# Side-chain choices in a minibinder against a CarD-like domain

A surface that mixes nonpolar and charged groups poses a chemical problem: a binder must cover the greasy parts without stripping water from charges that it cannot pair. The target here, a bacterial CarD-like/TRCF RNAP-interacting domain-containing protein, presented such a surface, with methionine, leucine and alanine lying among histidines and both basic and acidic side chains.

Target sequence: MATKSKKVTDKYKPNQFVVHPHHGAAKVIRKVNKNVEIFVEGEPKSKRIQYFEIEVLLDGLTVMVPVENVDEVIRPVISKSAVSRKVFPIFKEKPEEAGTNWSRWYKVLTEKMTSGDIIQVAEVVRDLTHAQINKGISPALKRMLAKARMTLASEIACALEIDEEAAVDKISQYLPEEDPDDGL

Starting minibinder of 70 residues: QKFEFDIDDFEGDNEKLYKYFISQIKKFKSSPKILYKIQFTFLWYSELFSDKQFDEVMRLFRKYKKEAKQ

Backbone model:
Amino acid sequence: MATKSKKVTDKYKPNQFVVHPHHGAAKVIRKVNKNVEIFVEGEPKSKRIQYFEIEVLLDGLTVMVPVENVDEVIRPVISKSAVSRKVFPIFKEKPEEAGTNWSRWYKVLTEKMTSGDIIQVAEVVRDLTHAQINKGISPALKRMLAKARMTLASEIACALEIDEEAAVDKISQYLPEEDPDDGL
Amino acid sequence: QKFEFDIDDFEGDNEKLYKYFISQIKKFKSSPKILYKIQFTFLWYSELFSDKQFDEVMRLFRKYKKEAKQ
């Protein structure tokens, strides 16, 4: 397998928006080097480790993400053009239903929620909203729907440079009129 | 004013954690951006709460977000 793409050290640029799983949307500020004490065969050694310095948009918190494992921690925020071309059209597609295998359906939804792919999160919102309106959904799925809607709204707000409330409203325009019990 | 959160401060006491979220939502009821941060954090840990607790928290978010719009 050949890898000729850019080094991971160049993956994120200053002012690029990213998503942190625990802090939400953030902006890449710079790369920094820090000397960190590590132990090699029981002996202390100083090692230079590169970090991406990111700033959480909601509260200005600075978070340091090691460059070596950056893809395990953050991902890019979806582009503004991709929201309209790739995310919103998901809501116009026919929802996937549980059918006879509820356990498999639940597993697939869970995998989409943990995928790190906002398009797959939009599919969860579509499918669970449809299921909630038509048959109702379990408490576990209500929690998943609420999390999926907030995750999607938070990223769309960042991508479109609008507030979270406006993002929730835009998403709701694509969904059936009946409001799910997600705090909306 | 800011929402401060560290899961380790609760030492696995889920009732204490629940009461903390309730207090923070009430404290920041007029601050939509902070409420969204609290909601994001709450949803990340929401499996730790009973269905009744989850529903109450979500009801408060809906109430205060609506009131903050005015």
């Amino acid at each position: 397998m050949a890898t000729k793409s850019k080094k991971v050290t160049d993956k994120y640029k200053p002012n690029q928006f990213v998503v942190h799983p625990h802090h939400g949307a953030a902006k890449v500020i710079r790369k920094v080097n820090k000397n960190v004490e590590i132990f090699v065969e029981g002996e202390p050694k100083s090692k230079r480790i590169q970090y991406f310095e990111i700033e959480v948009l909601l509260d200005g918190l600075t978070v340091m993400v090691p460059v070596e494992n950056v893809d395990e921690v953050i991902r890019p925020v979806i582009s503004k053009s991709a929201v309209s071309r790739k995310v919103f059209p998901i809501f116009k597609e026919k929802p996937e239903e549980a059918g006879t295998n509820w356990s498999r359906w639940y597993k697939v939804l869970t995998e989409k929620m943990t995928s790190g792919d906002i398009i797959q999160v939009a599919e969860v919102v579509r499918d669970l909203t449809h299921a909630q309106i038509n048959k109702g959904i379990s408490p576990a799925l209500k929690r998943m729907l609420a999390k999926a809607r907030m995750t999607l709204a938070s990223e769309i707000a960042c991508a479109l440079e609008i507030d979270e409330e406006a993002a929730v409203d835009k998403i709701s325009q694509y969904l059936p009129e009946e409001d799910p019990d997600d705090g909306l | 004013q800011k929402f401060e959160f560290d899961i380790d401060d609760f030492e696995g006491d889920n009732e204490k954690l629940y009461k903390y979220f309730i207090s923070q939502i009430k404290k920041f009821k007029s601050s939509p951006k902070i409420l969204y941060k609290i909601q994001f954090t709450f949803l990340w840990y929401s499996e730790l709460f009973s269905d009744k607790q989850f529903d109450e928290v979500m009801r408060l978010f809906r109430k205060y977000k609506k009131e903050a719009k005015q």

All structures and outcomes below were computed from predicted interfaces, and none was measured. Each variant was made from, and compared with, the best design up to that point, called the parent. All mutations were in the binder.

## Y36N

Tyr36, in the binder's second helix, lay against target Met150, Glu164 and Glu165. Once it was replaced with asparagine, the predicted interaction was weakened, and the starting design remained the parent. The variant could not be placed reliably on the target, so its contacts were unknown. A short amide probably could not span the surface covered by the ring.

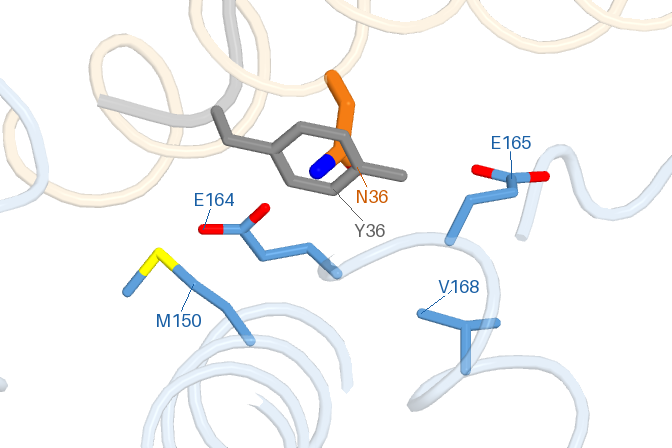
Y36N beside target Met150, Glu164, Glu165 and Val168, with the old side chain in gray, the new one in orange and target residues in blue. Dashes in these pictures mark polar contacts in a single prediction; only those that persist from model to model count as bonds in the text.

## L43M

Leu43, also in the second helix, nestled against target Ala146, Lys147 and Met150. With methionine there, predicted affinity came out behind the parent's, and leucine was kept. No dependable binding geometry emerged. Since both residues are nonpolar, leucine's branched shape and lower flexibility may have mattered.

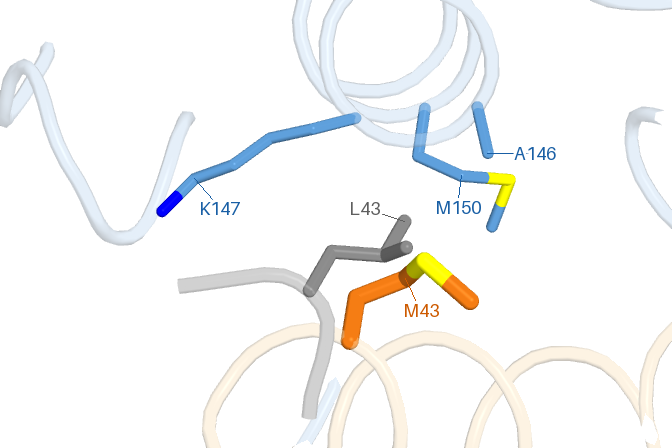
L43M with target Ala146, Lys147 and Met150.

## F49D

Phe49, in the loop between the binder's second and third helices, made a backbone hydrogen bond to target Arg143. For the aspartate variant, the result was a large loss of computed binding, and the mutation was dropped. Its bound arrangement was uncertain. The backbone bond alone did not explain the loss, although the ring may have helped hold the loop in shape.

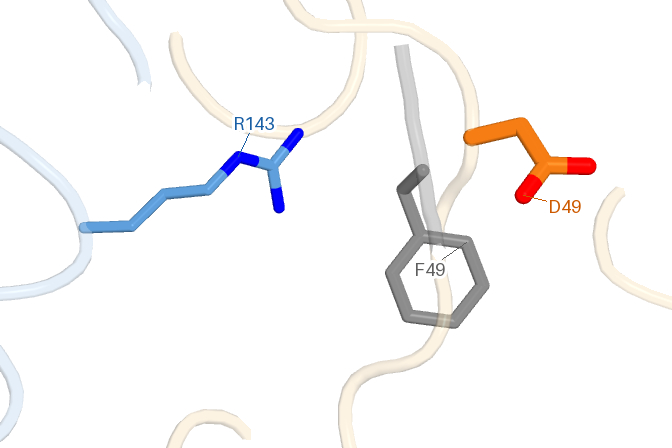
F49D with target Arg143.

## W44N

Trp44, in the binder's second helix, rested against target Pro21 and Lys147. The likeliest reading of its replacement by asparagine was a gain in predicted affinity, and this variant became the parent.

Asn44 formed a hydrogen bond to target Lys147. Elsewhere, binder Tyr36 gained contact with target Val168, while binder Met58 lost contact with target Asp182. A small amide able to accept a hydrogen bond plausibly suited the neighboring lysine better than a bulky indole did.

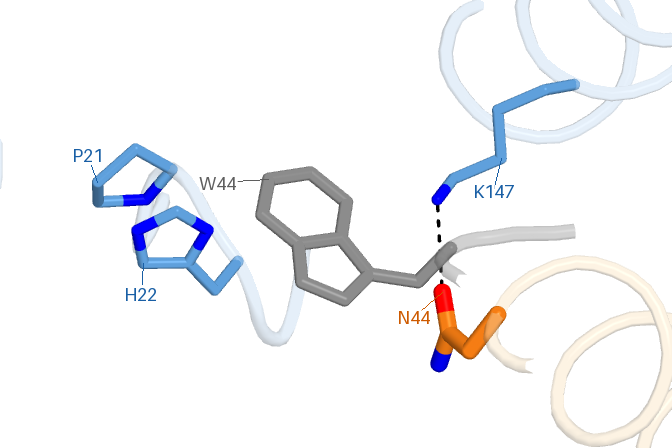
W44N with target Pro21, His22 and Lys147.

## D51P

Asp51, in the binder's third helix, touched target Pro139 and formed a salt bridge with target Arg143. Once proline took its place, the modelled interaction was undermined, so aspartate stayed.

Pro51 still met Pro139, but the salt bridge was gone. Binder Ser50 also lost its backbone hydrogen bond to Arg143, and binder Leu43 its contact with target Lys147. Removing the negative charge probably loosened the arrangement around the arginine.

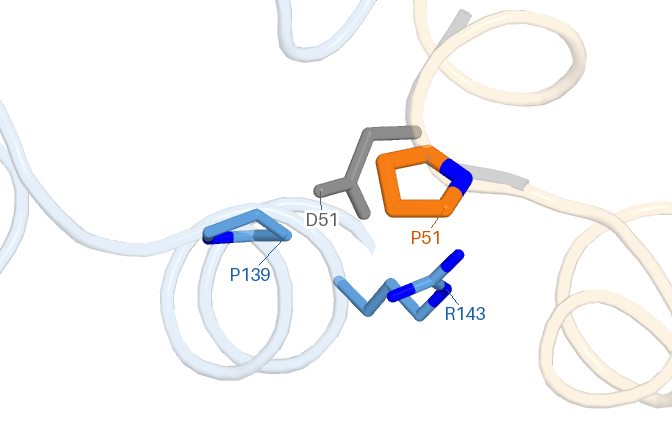
D51P with target Pro139 and Arg143.

## K69D

In the parent, Lys69 of the third helix formed a salt bridge with target Asp169. The aspartate variant fell behind in predicted affinity and was set aside. Asp69 lacked the bridge and sat near target Glu165, suggesting that attraction to this acidic patch had given way to repulsion.

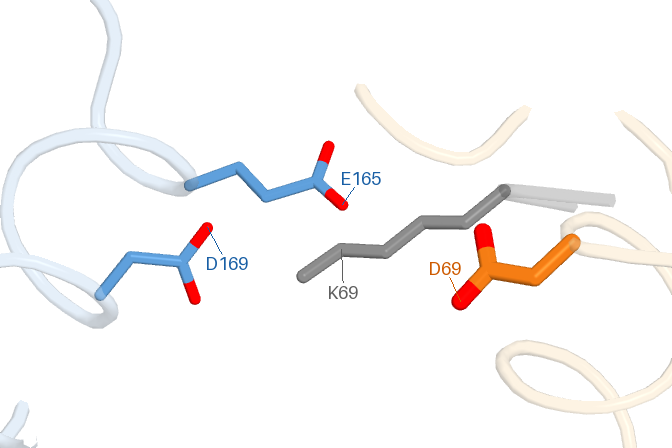
K69D with target Glu165 and Asp169.

## F54D

Phe54, in the binder's third helix, leaned on target Arg143. Substituting aspartate gave a large loss of computed binding relative to the parent, which was retained. The model offered no trustworthy placement for the variant. Although aspartate can pair with arginine, it presumably could not replace the broad face of the ring.

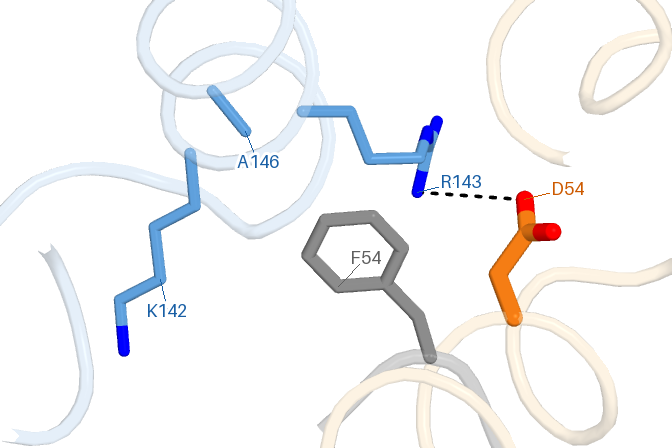
F54D with target Lys142, Arg143 and Ala146.

## F54E

Glutamate, which reaches farther than aspartate, next replaced the same Phe54 ring beside target Arg143. The prediction pointed to a large drop in affinity, and phenylalanine again stayed. This complex was also too uncertain to interpret. Together, the acidic variants suggested a need for nonpolar bulk, either to support the arginine or to stabilize the binder's own fold.

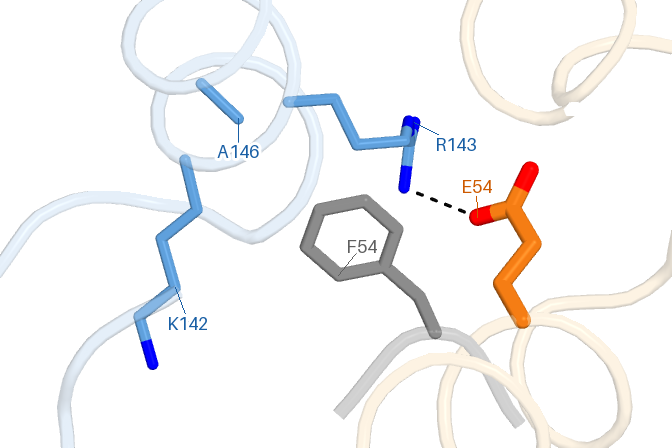
F54E with target Lys142, Arg143 and Ala146.

## F40I

Phe40, in the binder's second helix, contacted target His23, Leu58 and Met150. Once it became isoleucine, the predicted interaction was weaker, and the parent stood.

Ile40 kept Leu58 and Met150 but no longer reached His23, and binder Leu43 lost contact with target Lys147. Nonpolar character alone appeared insufficient without the reach of the ring.

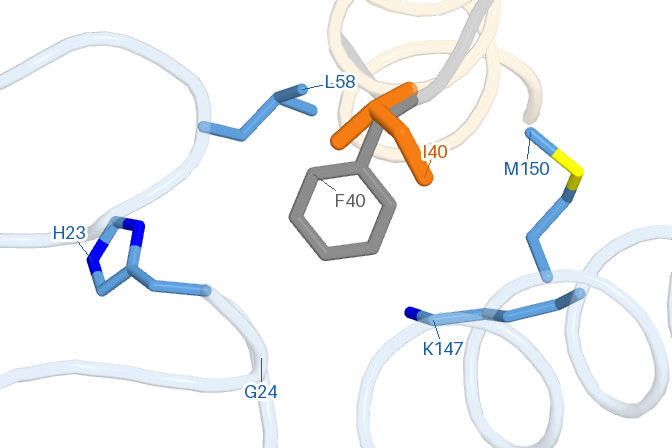
F40I with target His23, Gly24, Leu58, Lys147 and Met150.

## M58Q

Met58, in the binder's third helix, only grazed target Ala146. The expected affinity of the glutamine variant came out about even with the parent's, and methionine was retained. Gln58 made similarly faint contact, consistent with a peripheral position where a change in polarity mattered little.

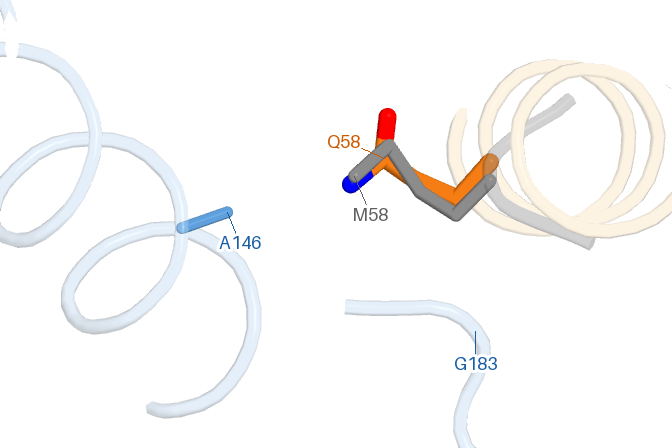
M58Q with target Ala146 and Gly183.

## E47D

Glu47, in the binder's second helix, made marginal contact with target Arg143. Shortening it to aspartate gave approximate parity in computed binding, and the mutation was not carried forward. Asp47 likewise just brushed the arginine. The charge was conserved, and neither side chain seemed engaged closely enough for length to count.

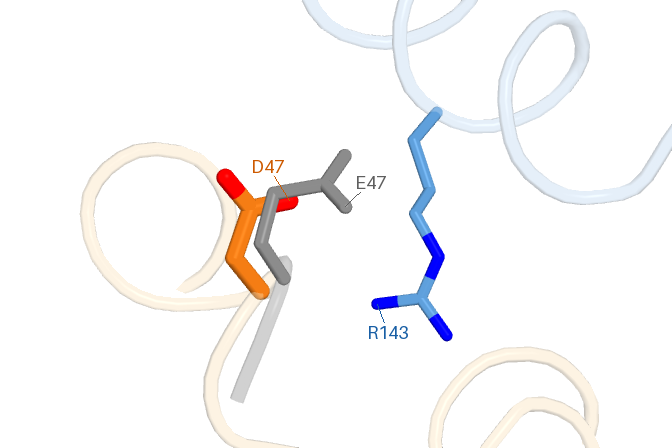
E47D with target Arg143.

## K37A

Lys37, in the parent's second helix, lay against target Leu58. Trimming it to alanine read as a large gain in predicted affinity, and W44N/K37A became the parent.

Ala37 preserved the Leu58 contact, and the additions appeared elsewhere. Binder Lys33 formed a salt bridge with target Glu164, binder Phe40 reached target Gly24, and binder Asn44 made a hydrogen bond to the backbone of target His22. Removing a long, charged side chain from beside a leucine may have let the whole helix settle more snugly.

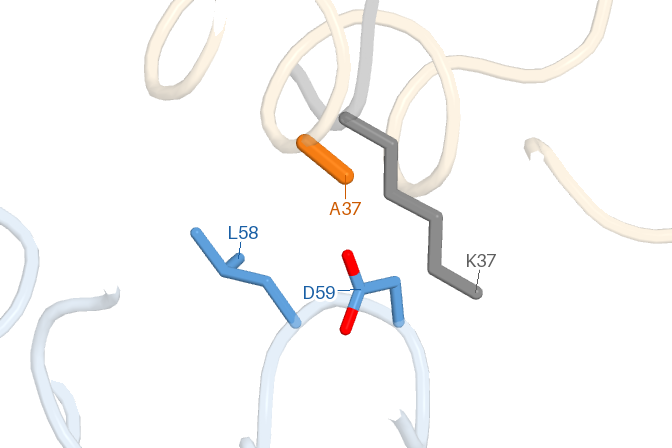
K37A with target Leu58 and Asp59.

## F40T

Binder Phe40 now touched target His23, Gly24, Leu58, Met150 and Ser154. Once threonine was substituted, the modelled interaction was severely undermined, and the parent was kept.

Thr40 retained only Leu58, and the binder shifted on the target. Binder Asn44 traded its hydrogen bond to the target His22 backbone for one to target Asp59. Binder Lys33 lost its salt bridge with target Glu164, and binder Ala37 parted from Leu58. As with isoleucine, a smaller side chain apparently could not fill the space, and threonine's polarity may have added to the cost.

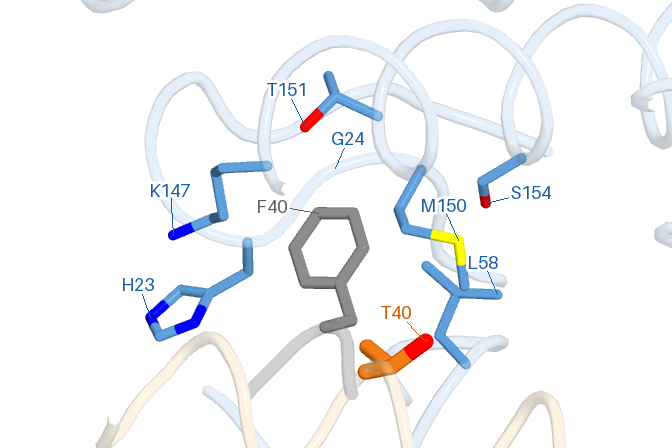
F40T with target His23, Gly24, Leu58, Lys147, Met150, Thr151 and Ser154.

## P32L

Pro32, early in the binder's second helix, had no consistent contact with the target. With leucine there, predicted affinity came out ahead, making W44N/K37A/P32L the parent.

Leu32 reached target Glu165, and binder Tyr36 gained a hydrogen bond to the same glutamate. The longer side chain probably extended the interface along the glutamate's methylene groups, though releasing proline's backbone constraint could also have contributed.

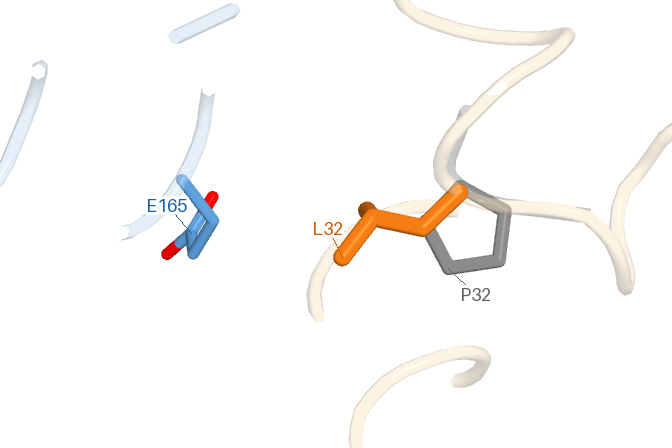
P32L with target Glu165.

## D51K

Lysine reversed the charge of binder Asp51, which still touched target Pro139 and paired with target Arg143. The result was a loss of computed binding, and aspartate was retained. Lys51 kept the Pro139 contact but could not form the salt bridge. Proline had shown the same pattern, so the missing charge pair was the likeliest common cause.

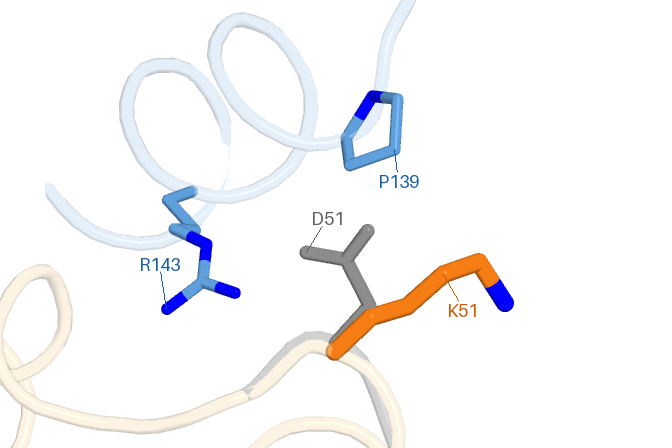
D51K with target Pro139 and Arg143.

## P32L/K37A/W44N

The best design overall carried P32L/K37A/W44N. Its predicted binding was far better than that of the starting design, and its interface was modelled with confidence.

Final sequence: QKFEFDIDDFEGDNEKLYKYFISQIKKFKSSLKILYAIQFTFLNYSELFSDKQFDEVMRLFRKYKKEAKQ

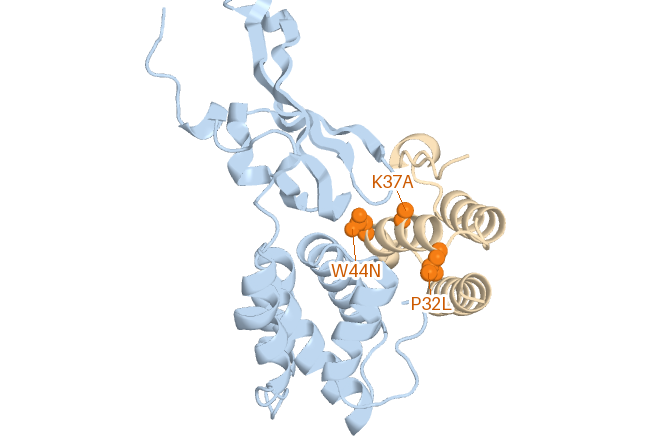
The whole final complex, with the target in pale blue, the binder in pale orange and the side chains changed by P32L/K37A/W44N as orange spheres.

## What the target asked of a binder

The predictions favored a nonpolar face on the binder's second helix, with side chains of particular shapes. The Phe40 ring spanned target His23, Gly24, Leu58, Met150 and Ser154. Branched Leu43 fitted against target Ala146, Lys147 and Met150, while Tyr36 offered both a ring to target Met150 and a hydrogen bond to target Glu165. Around this core, the preferred binder residues were a small alanine at 37, a compact hydrogen-bonding amide at 44 and a leucine at 32.

Target Arg143 formed another focus. It was held by backbone hydrogen bonds from binder Ser46, Phe49 and Ser50, by the charge of Asp51 and by the ring of Phe54. Near the binder's end, a positive residue at 69 suited the target's acidic patch, pairing with Glu165 in the final model. Binder positions 47 and 58 each tolerated the one substitution tried.

The predictions argued against smaller side chains at binder positions 36 and 40, methionine at 43, and a return to lysine at 37 or tryptophan at 44. They also disfavored removing the negative charge at 51 or introducing one at 69. The heaviest predicted penalties came from exchanging phenylalanine for threonine at 40, or for an acidic residue at 49 or 54.